# Reading an acidic helical site on a CoA-binding protein

The most distinctive feature of this site is a glutamate on a target helix, which the starting binder engaged with a charge, a hydrogen bond and a greasy side chain all at once. The target is a CoA-binding protein from Campylobacterales, and the binder is a 92-residue minibinder.

Target sequence: MLNNSQSKTIVDIIKKCKNIAVVGLSPNQNKPSYEVSKYLQERGYEIFPVYPKKCVILGKESVSSIRKINENVDLVLMFRKGEFATELIDDISAKGIKNFWLQLGITNDNVRLLCEELGINFVQDACIKIEINKMEIDKQTANQ

Starting binder: ESLLQKIKRYQPQVARLIRRLRRLKRELRRAIRAGDKDGERRSRQKVRDTEQAIIALLALIKILHRRRMRQLGLPPYPDPRTEELQSEFDNA

A model of the two together, with the target as the first chain:
Amino acid sequence: MLNNSQSKTIVDIIKKCKNIAVVGLSPNQNKPSYEVSKYLQERGYEIFPVYPKKCVILGKESVSSIRKINENVDLVLMFRKGEFATELIDDISAKGIKNFWLQLGITNDNVRLLCEELGINFVQDACIKIEINKMEIDKQTANQ
Amino acid sequence: ESLLQKIKRYQPQVARLIRRLRRLKRELRRAIRAGDKDGERRSRQKVRDTEQAIIALLALIKILHRRRMRQLGLPPYPDPRTEELQSEFDNA
């Protein structure tokens, strides 16, 4: 059930994005960033870990910046504090990335306004795993 | 609205936010001198919020300027007015 002004954007991202750069993807399996990213990987999304330290996370070698991802990126999913979103926006714009998502508990209304101006679809304070589950439940209900 | 028009619309907004930041920093100093802990906490939050708004808006202006230079086939030399505003912010 999608109950906020972001609901159409959320549905479009979930249905259309494949390649996800996860900023703040921790190698610690107990962290939400790892849990959510593993869930996405299990559902066929391609995960590109962005983490300050070079290591293997979910079978992929991490990079320190989204600029270092050579593949096309459809979505930047961020688990870092909201102020970091301001630091990312130049990189997101430069790489032509169209979708930017700040996870549950993370907001930056200044970046929301920047994204509106730059034509970047923006979601904040929402968990992509929860939203995918809601869509699956809604689909099941609609089929009944 | 053209990229140049957007830049010229946003630049005065940065100037206004910088003036607000200077006022808020004066309020913060007064709250500290008065021992007003609640006032100090509120003023610090307003200062931080204003700084973040300025940082974000300057970032937007710089992105729009680089896009405009690319459209014109020109090198992405910094915009002088934007650099002035950046310097004013750094000194605020």

That glutamate is the target's Glu117. In the starting model, the binder's Lys6 (helix 1) formed a salt bridge with it, Tyr10 (helix 1) hydrogen-bonded to it, and both packed against it. Leu60, on binder helix 2, lay over the target's Leu114, Glu117 and Leu118. Further along helix 2, Ile63 packed on Ile89, Ser93 and Leu118, Arg66 paired with Asp90, and Arg67 hydrogen-bonded to Ser93. Toward the other end, Gln52 packed on Glu83, and Ala56 on Asn110 and Leu114.

The structures and the binding effects described here are all computed estimates, and only experiments could confirm them.

## The helix 2 face and its neighbors

The first candidate carried Leu60Phe/Ile63Pro. For this pair, the model expected binding to fall sharply, so the starting design remained the current lead. Leu60 and Ile63 had supplied the greasy contacts with Leu114 and Leu118, and the new model gave no reliable placement for either replacement. Proline generally disrupts helices, which may have contributed, but the pair cannot be separated.

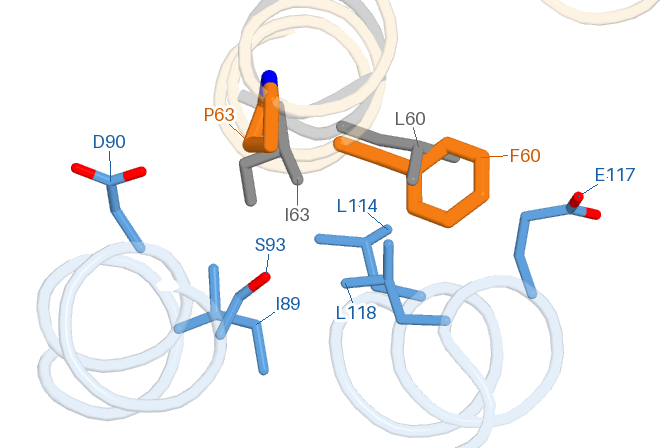
Leu60Phe/Ile63Pro laid onto the earlier design's pose, with the old side chains gray, the new ones orange, and the target's residues, including Leu114 and Leu118, blue. Here and below, any dashes link polar atoms that lie close in one sampled model; some don't hold up in repeat predictions, and the text doesn't count them.

Next came Tyr10Val/Leu60Val. What happened to predicted binding was that it went down, again by a large margin, and the lead stood. Valine at position 10 cannot make the side-chain hydrogen bond that tyrosine offered Glu117, and valine at 60 is smaller than leucine. Either loss could matter; the test does not say which did.

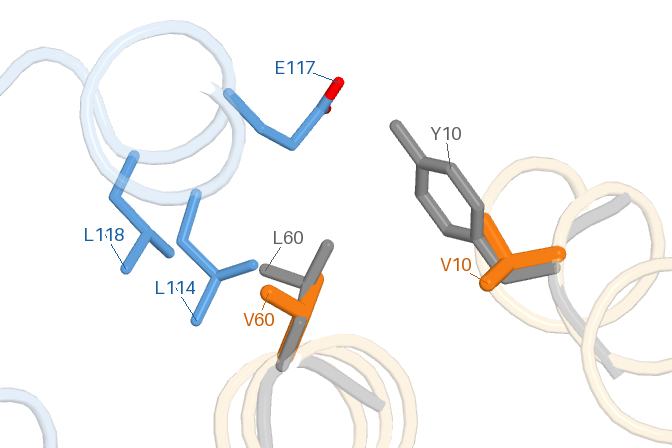
Tyr10Val/Leu60Val laid onto the earlier design's pose, near the target's Leu114, Glu117 and Leu118.

The third candidate had one edit, Gln52Met. With it, the binder was expected to bind about as tightly as before, and the current lead was kept. Methionine still packed on the target's Glu83, much as glutamine had. The two are similar in length, which probably explains why little changed.

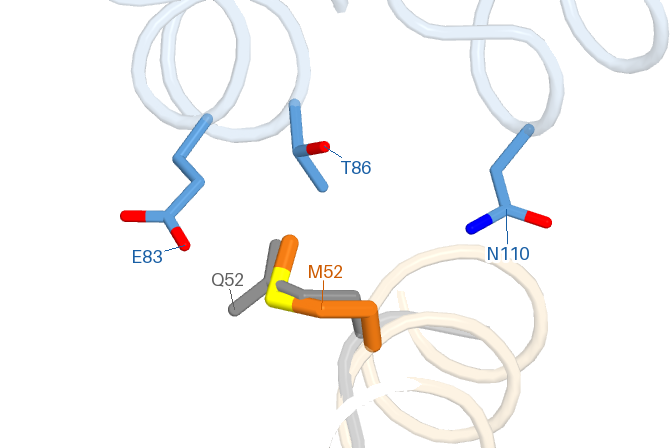
Gln52Met beside the target's Glu83, Thr86 and Asn110.

Ile63His/Arg66Tyr followed. For this candidate, the model expected a large fall in binding, and the lead did not change. Ile63 had filled a mostly greasy spot, while Arg66 had answered the negative charge of Asp90. Histidine is more polar than isoleucine and tyrosine lacks arginine's positive charge, so both swaps look unfavorable, though their shares are unknown.

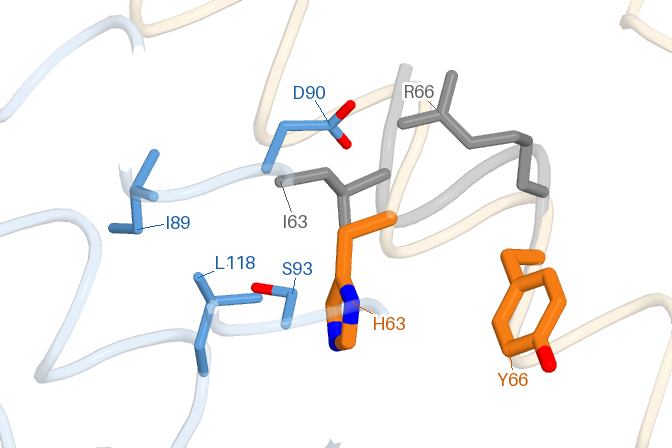
Ile63His/Arg66Tyr near the target's Ile89, Asp90, Ser93 and Leu118.

## The edge of the interface and the loop

The next candidate combined Pro12Ala on helix 1 with Ile55Lys on helix 2. What happened to predicted binding was that it went up, and this became the current lead. Pro12 had no steady target contact, and neither did its replacement; residue 55 only grazed Thr86 before and after. Arg67 even lost its hydrogen bond to Ser93. The contacts therefore do not explain the gain, though alanine does suit a helix better than proline.

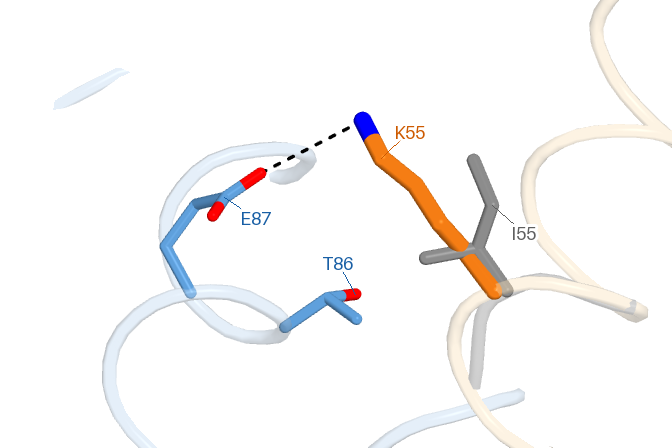
Ile55Lys near the target's Thr86 and Glu87.

On that new lead, Ala53Glu/Leu60Val was tried. With these edits, the binder was expected to bind far less tightly, and they were dropped. Ala53 had made only slight contact with Asn110, whereas Leu60 still covered Leu114, Glu117 and Leu118. The smaller valine may have left that surface less well filled, but the added glutamate could also have contributed.

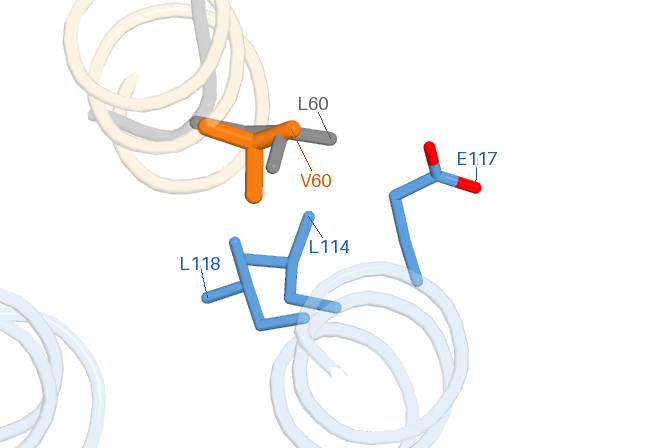
Leu60Val near the target's Leu114, Glu117 and Leu118.

Leu74Lys changed a binder loop residue away from the target. For this edit, the model expected binding to rise, and it was carried forward in the current lead. Neither leucine nor lysine touched the target steadily, so no direct contact accounts for the result. A charged side chain is generally more at ease in water than a greasy one, which may have helped the binder itself.

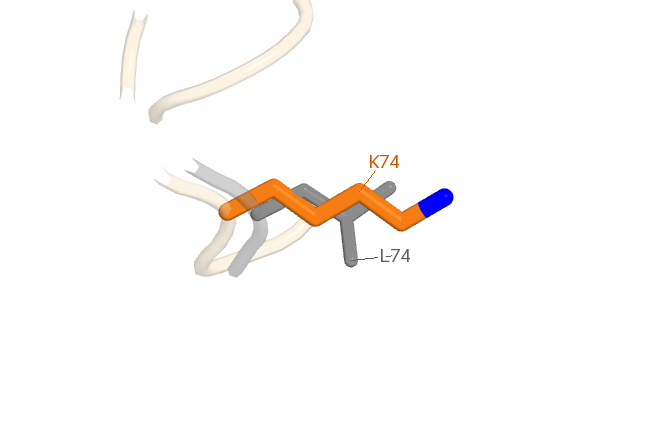
Leu74Lys in the binder's loop, with no target residue close enough to be drawn.

Ala53Leu tested a larger greasy side chain at the edge. What happened to predicted binding was that it stayed about level, and the edit was not adopted. Leucine touched Asn110 as lightly as alanine had, while Gln52 lost its packing on Glu83 and Ala56 its packing on Asn110. Those contacts thus appear to have counted for little here.

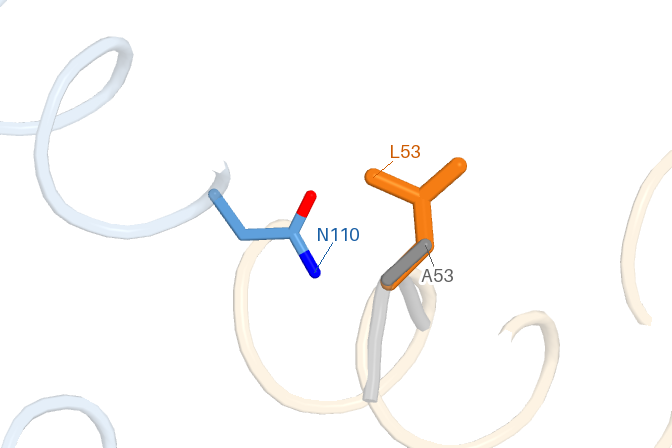
Ala53Leu beside the target's Asn110.

## From Glu117 to the middle of helix 2

Lys6Ile/Arg67Lys altered both binder helices. With this pair, the binder was expected to bind much less tightly, leaving the lead in place. Lys6 had carried the salt bridge to Glu117, which uncharged isoleucine cannot form. Arg67 had only light contact with Ser93 and Leu118, and lysine kept its positive charge. The loss at position 6 is the likelier cause, though this candidate alone could not prove it.

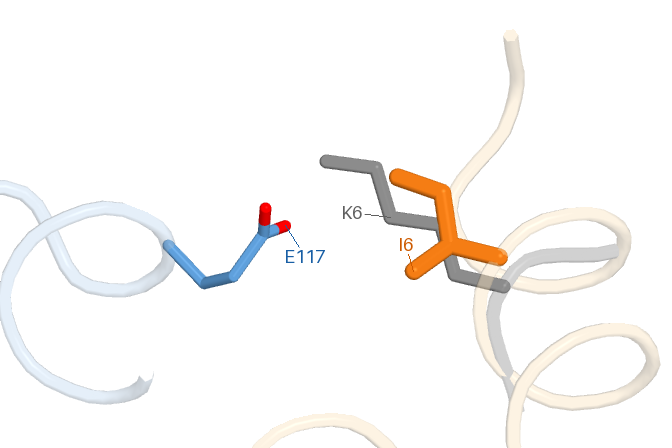
Lys6Ile beside the target's Glu117.

Gln52Arg/Ala59Gly came next. For this candidate, the model expected binding to drop a great deal, and the lead was retained. An arginine facing Glu83 might seem attractive on charge alone, yet no dependable pose emerged. Glycine tends to loosen helices, so Ala59Gly may be to blame, but the two effects remain entangled.

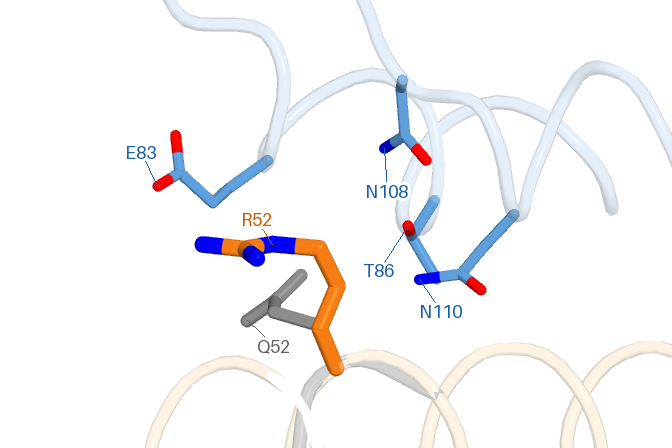
Gln52Arg laid onto the earlier design's pose, near the target's Glu83, Thr86, Asn108 and Asn110.

Leu60Tyr tested the central leucine by itself. What happened to predicted binding was that it went down steeply, and leucine stayed in the lead. The confident packing on Leu114, Glu117 and Leu118 could not be recovered in the model. Tyrosine is bulkier and more polar, and probably fits poorly where leucine had sat.

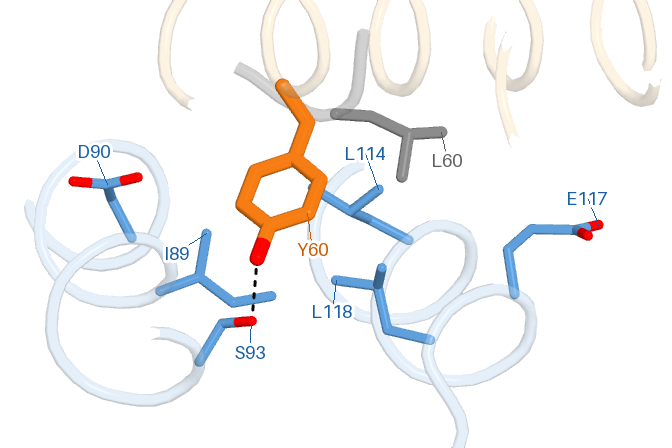
Leu60Tyr near target residues including Leu114, Glu117 and Leu118.

## Around Ile89 and Asp90

Ala59Val/Lys62Arg changed two more helix 2 positions. With them, the binder was expected to bind more tightly, and the pair entered the current lead. Ala59 had lightly touched Ile89; valine reached Thr86 and Asp90 as well, though still lightly. Residue 62 had no steady target contact in either form. The extra greasy surface of valine may have helped, but the pair was never split.

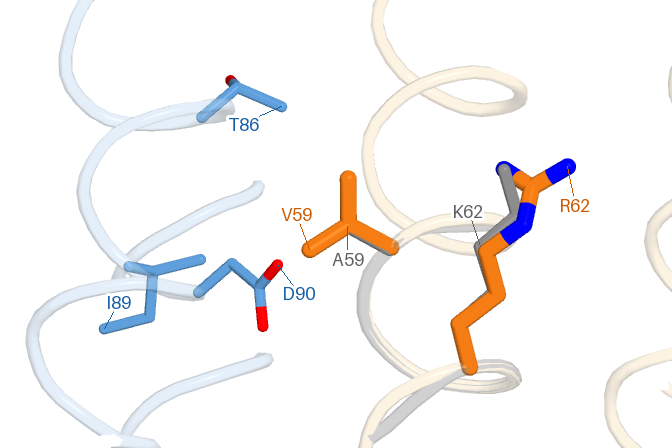
Ala59Val/Lys62Arg near the target's Thr86, Ile89 and Asp90.

Ala53Leu returned, now joined to Ile63Phe. For this candidate, the model expected a large loss of binding, so the lead held. In that lead, Ile63 packed on Asp90, Ser93 and Leu118. Ala53Leu had been nearly neutral in an earlier background, which points toward the bulkier phenylalanine, without settling the matter.

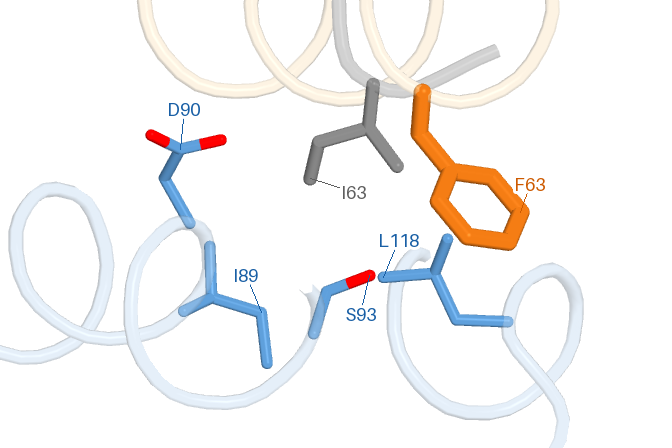
Ile63Phe near the target's Ile89, Asp90, Ser93 and Leu118.

Ile63Ser then tested that position alone. What happened to predicted binding was that it fell heavily, and isoleucine was kept. Serine is small and polar, so it probably could not replace the greasy packing against Leu118 and its neighbors; the model no longer settled on a trustworthy pose.

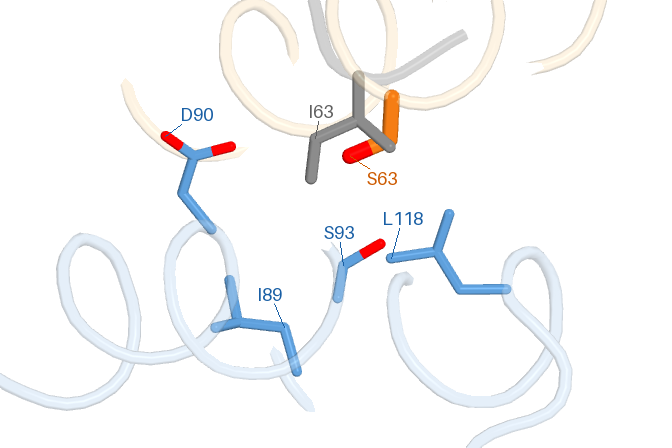
Ile63Ser near the target's Ile89, Asp90, Ser93 and Leu118.

## The two acidic contacts

Lys6Tyr was a single edit opposite Glu117. With it, the binder was expected to bind far less tightly, and lysine remained in the lead. The salt bridge disappeared and the packing shrank to a slight touch. An aromatic ring was evidently no substitute in the model, most likely because it carries no positive charge.

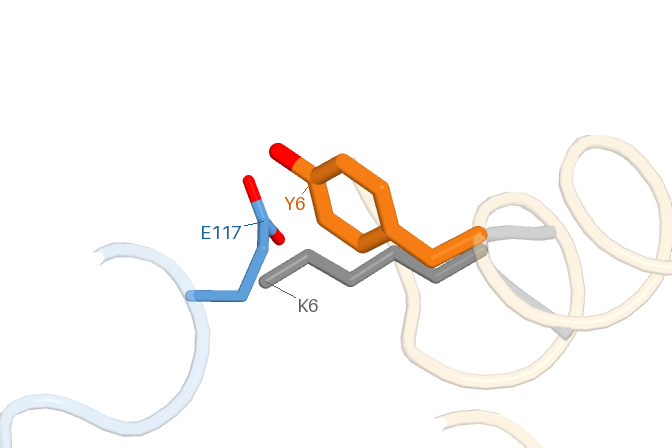
Lys6Tyr beside the target's Glu117.

Ile63Phe/Arg66Lys changed two neighbors in the interface. For this pair, the model expected binding to fall sharply, and the lead was unchanged. Lysine keeps the positive charge that Asp90 could pair with, so charge loss cannot be the reason. The larger phenylalanine is a plausible culprit, but Arg66Lys was not tested alone.

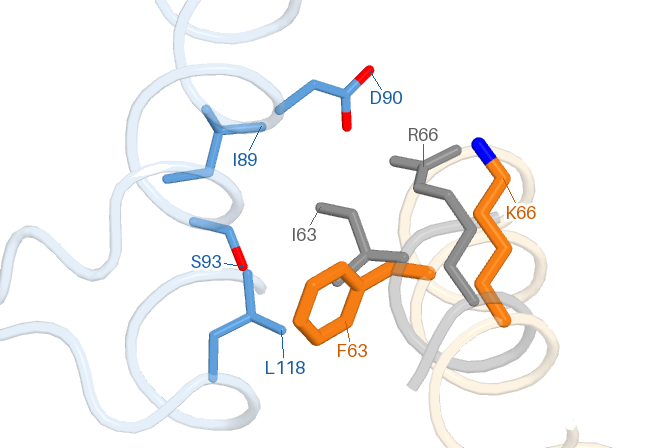
Ile63Phe/Arg66Lys near the target's Ile89, Asp90, Ser93 and Leu118.

Arg66Thr removed that charge. What happened to predicted binding was that it went down, clearly but less drastically than with Ile63Ser, and arginine stayed. Threonine made no steady target contact, so the salt bridge to Asp90 was gone, and Ile63 also lost its packing on Asp90. Loss of the charge pairing is the simplest explanation.

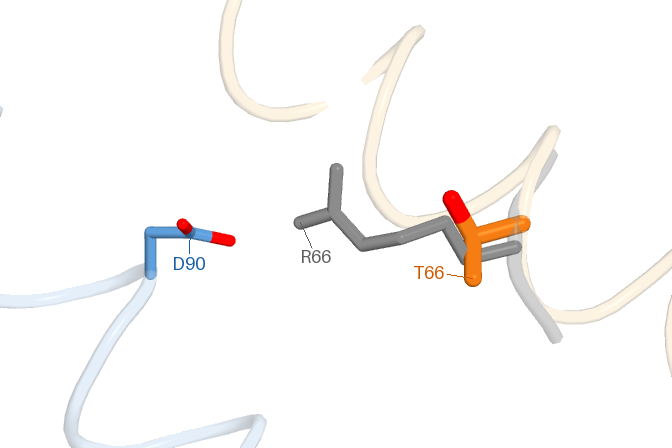
Arg66Thr beside the target's Asp90.

## The final design

The overall best was the lead carrying Pro12Ala, Ile55Lys, Ala59Val, Lys62Arg and Leu74Lys. It was predicted to bind far more tightly than the starting design, while keeping the main contacts to Glu117, Leu114, Leu118 and Asp90.

Final binder: ESLLQKIKRYQAQVARLIRRLRRLKRELRRAIRAGDKDGERRSRQKVRDTEQAIKALLVLIRILHRRRMRQLGKPPYPDPRTEELQSEFDNA

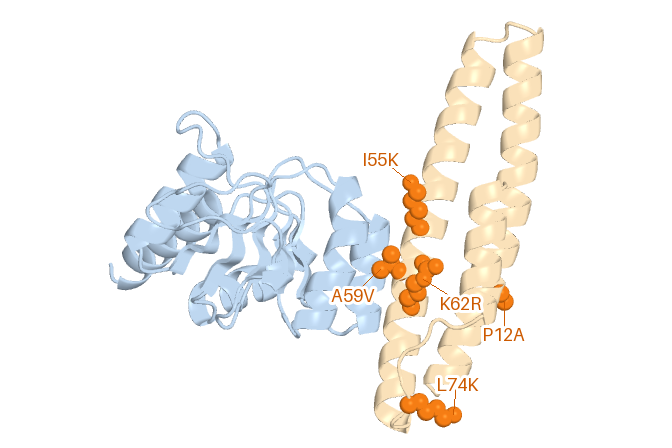
The whole final complex, with the target pale blue, the binder pale orange, and the side chains that differ from the start shown as orange spheres.

## What this target wants from a binder

The predictions favor a positive charge facing Glu117, supplied by Lys6, and another facing Asp90, supplied by Arg66. Tyr10 adds a hydrogen bond to Glu117, though its value was never isolated. Between the charges, the site favors leucine at 60 and isoleucine at 63, packed along Leu114 and Leu118. Tyrosine at 60 and serine at 63 were poor on their own; valine or phenylalanine at 60, and proline, histidine or phenylalanine at 63, failed only in company, so those warnings are softer.

The edge is more tolerant: Gln52Met and Ala53Leu changed little alone. Improvements came from edits with slight or no target contact, so positions outside the core deserve attention, even though the contacts cannot say why they helped. What the predictions advise against is giving up the charges at 6 and 66, or trading the greasy residues at 60 and 63 for polar ones.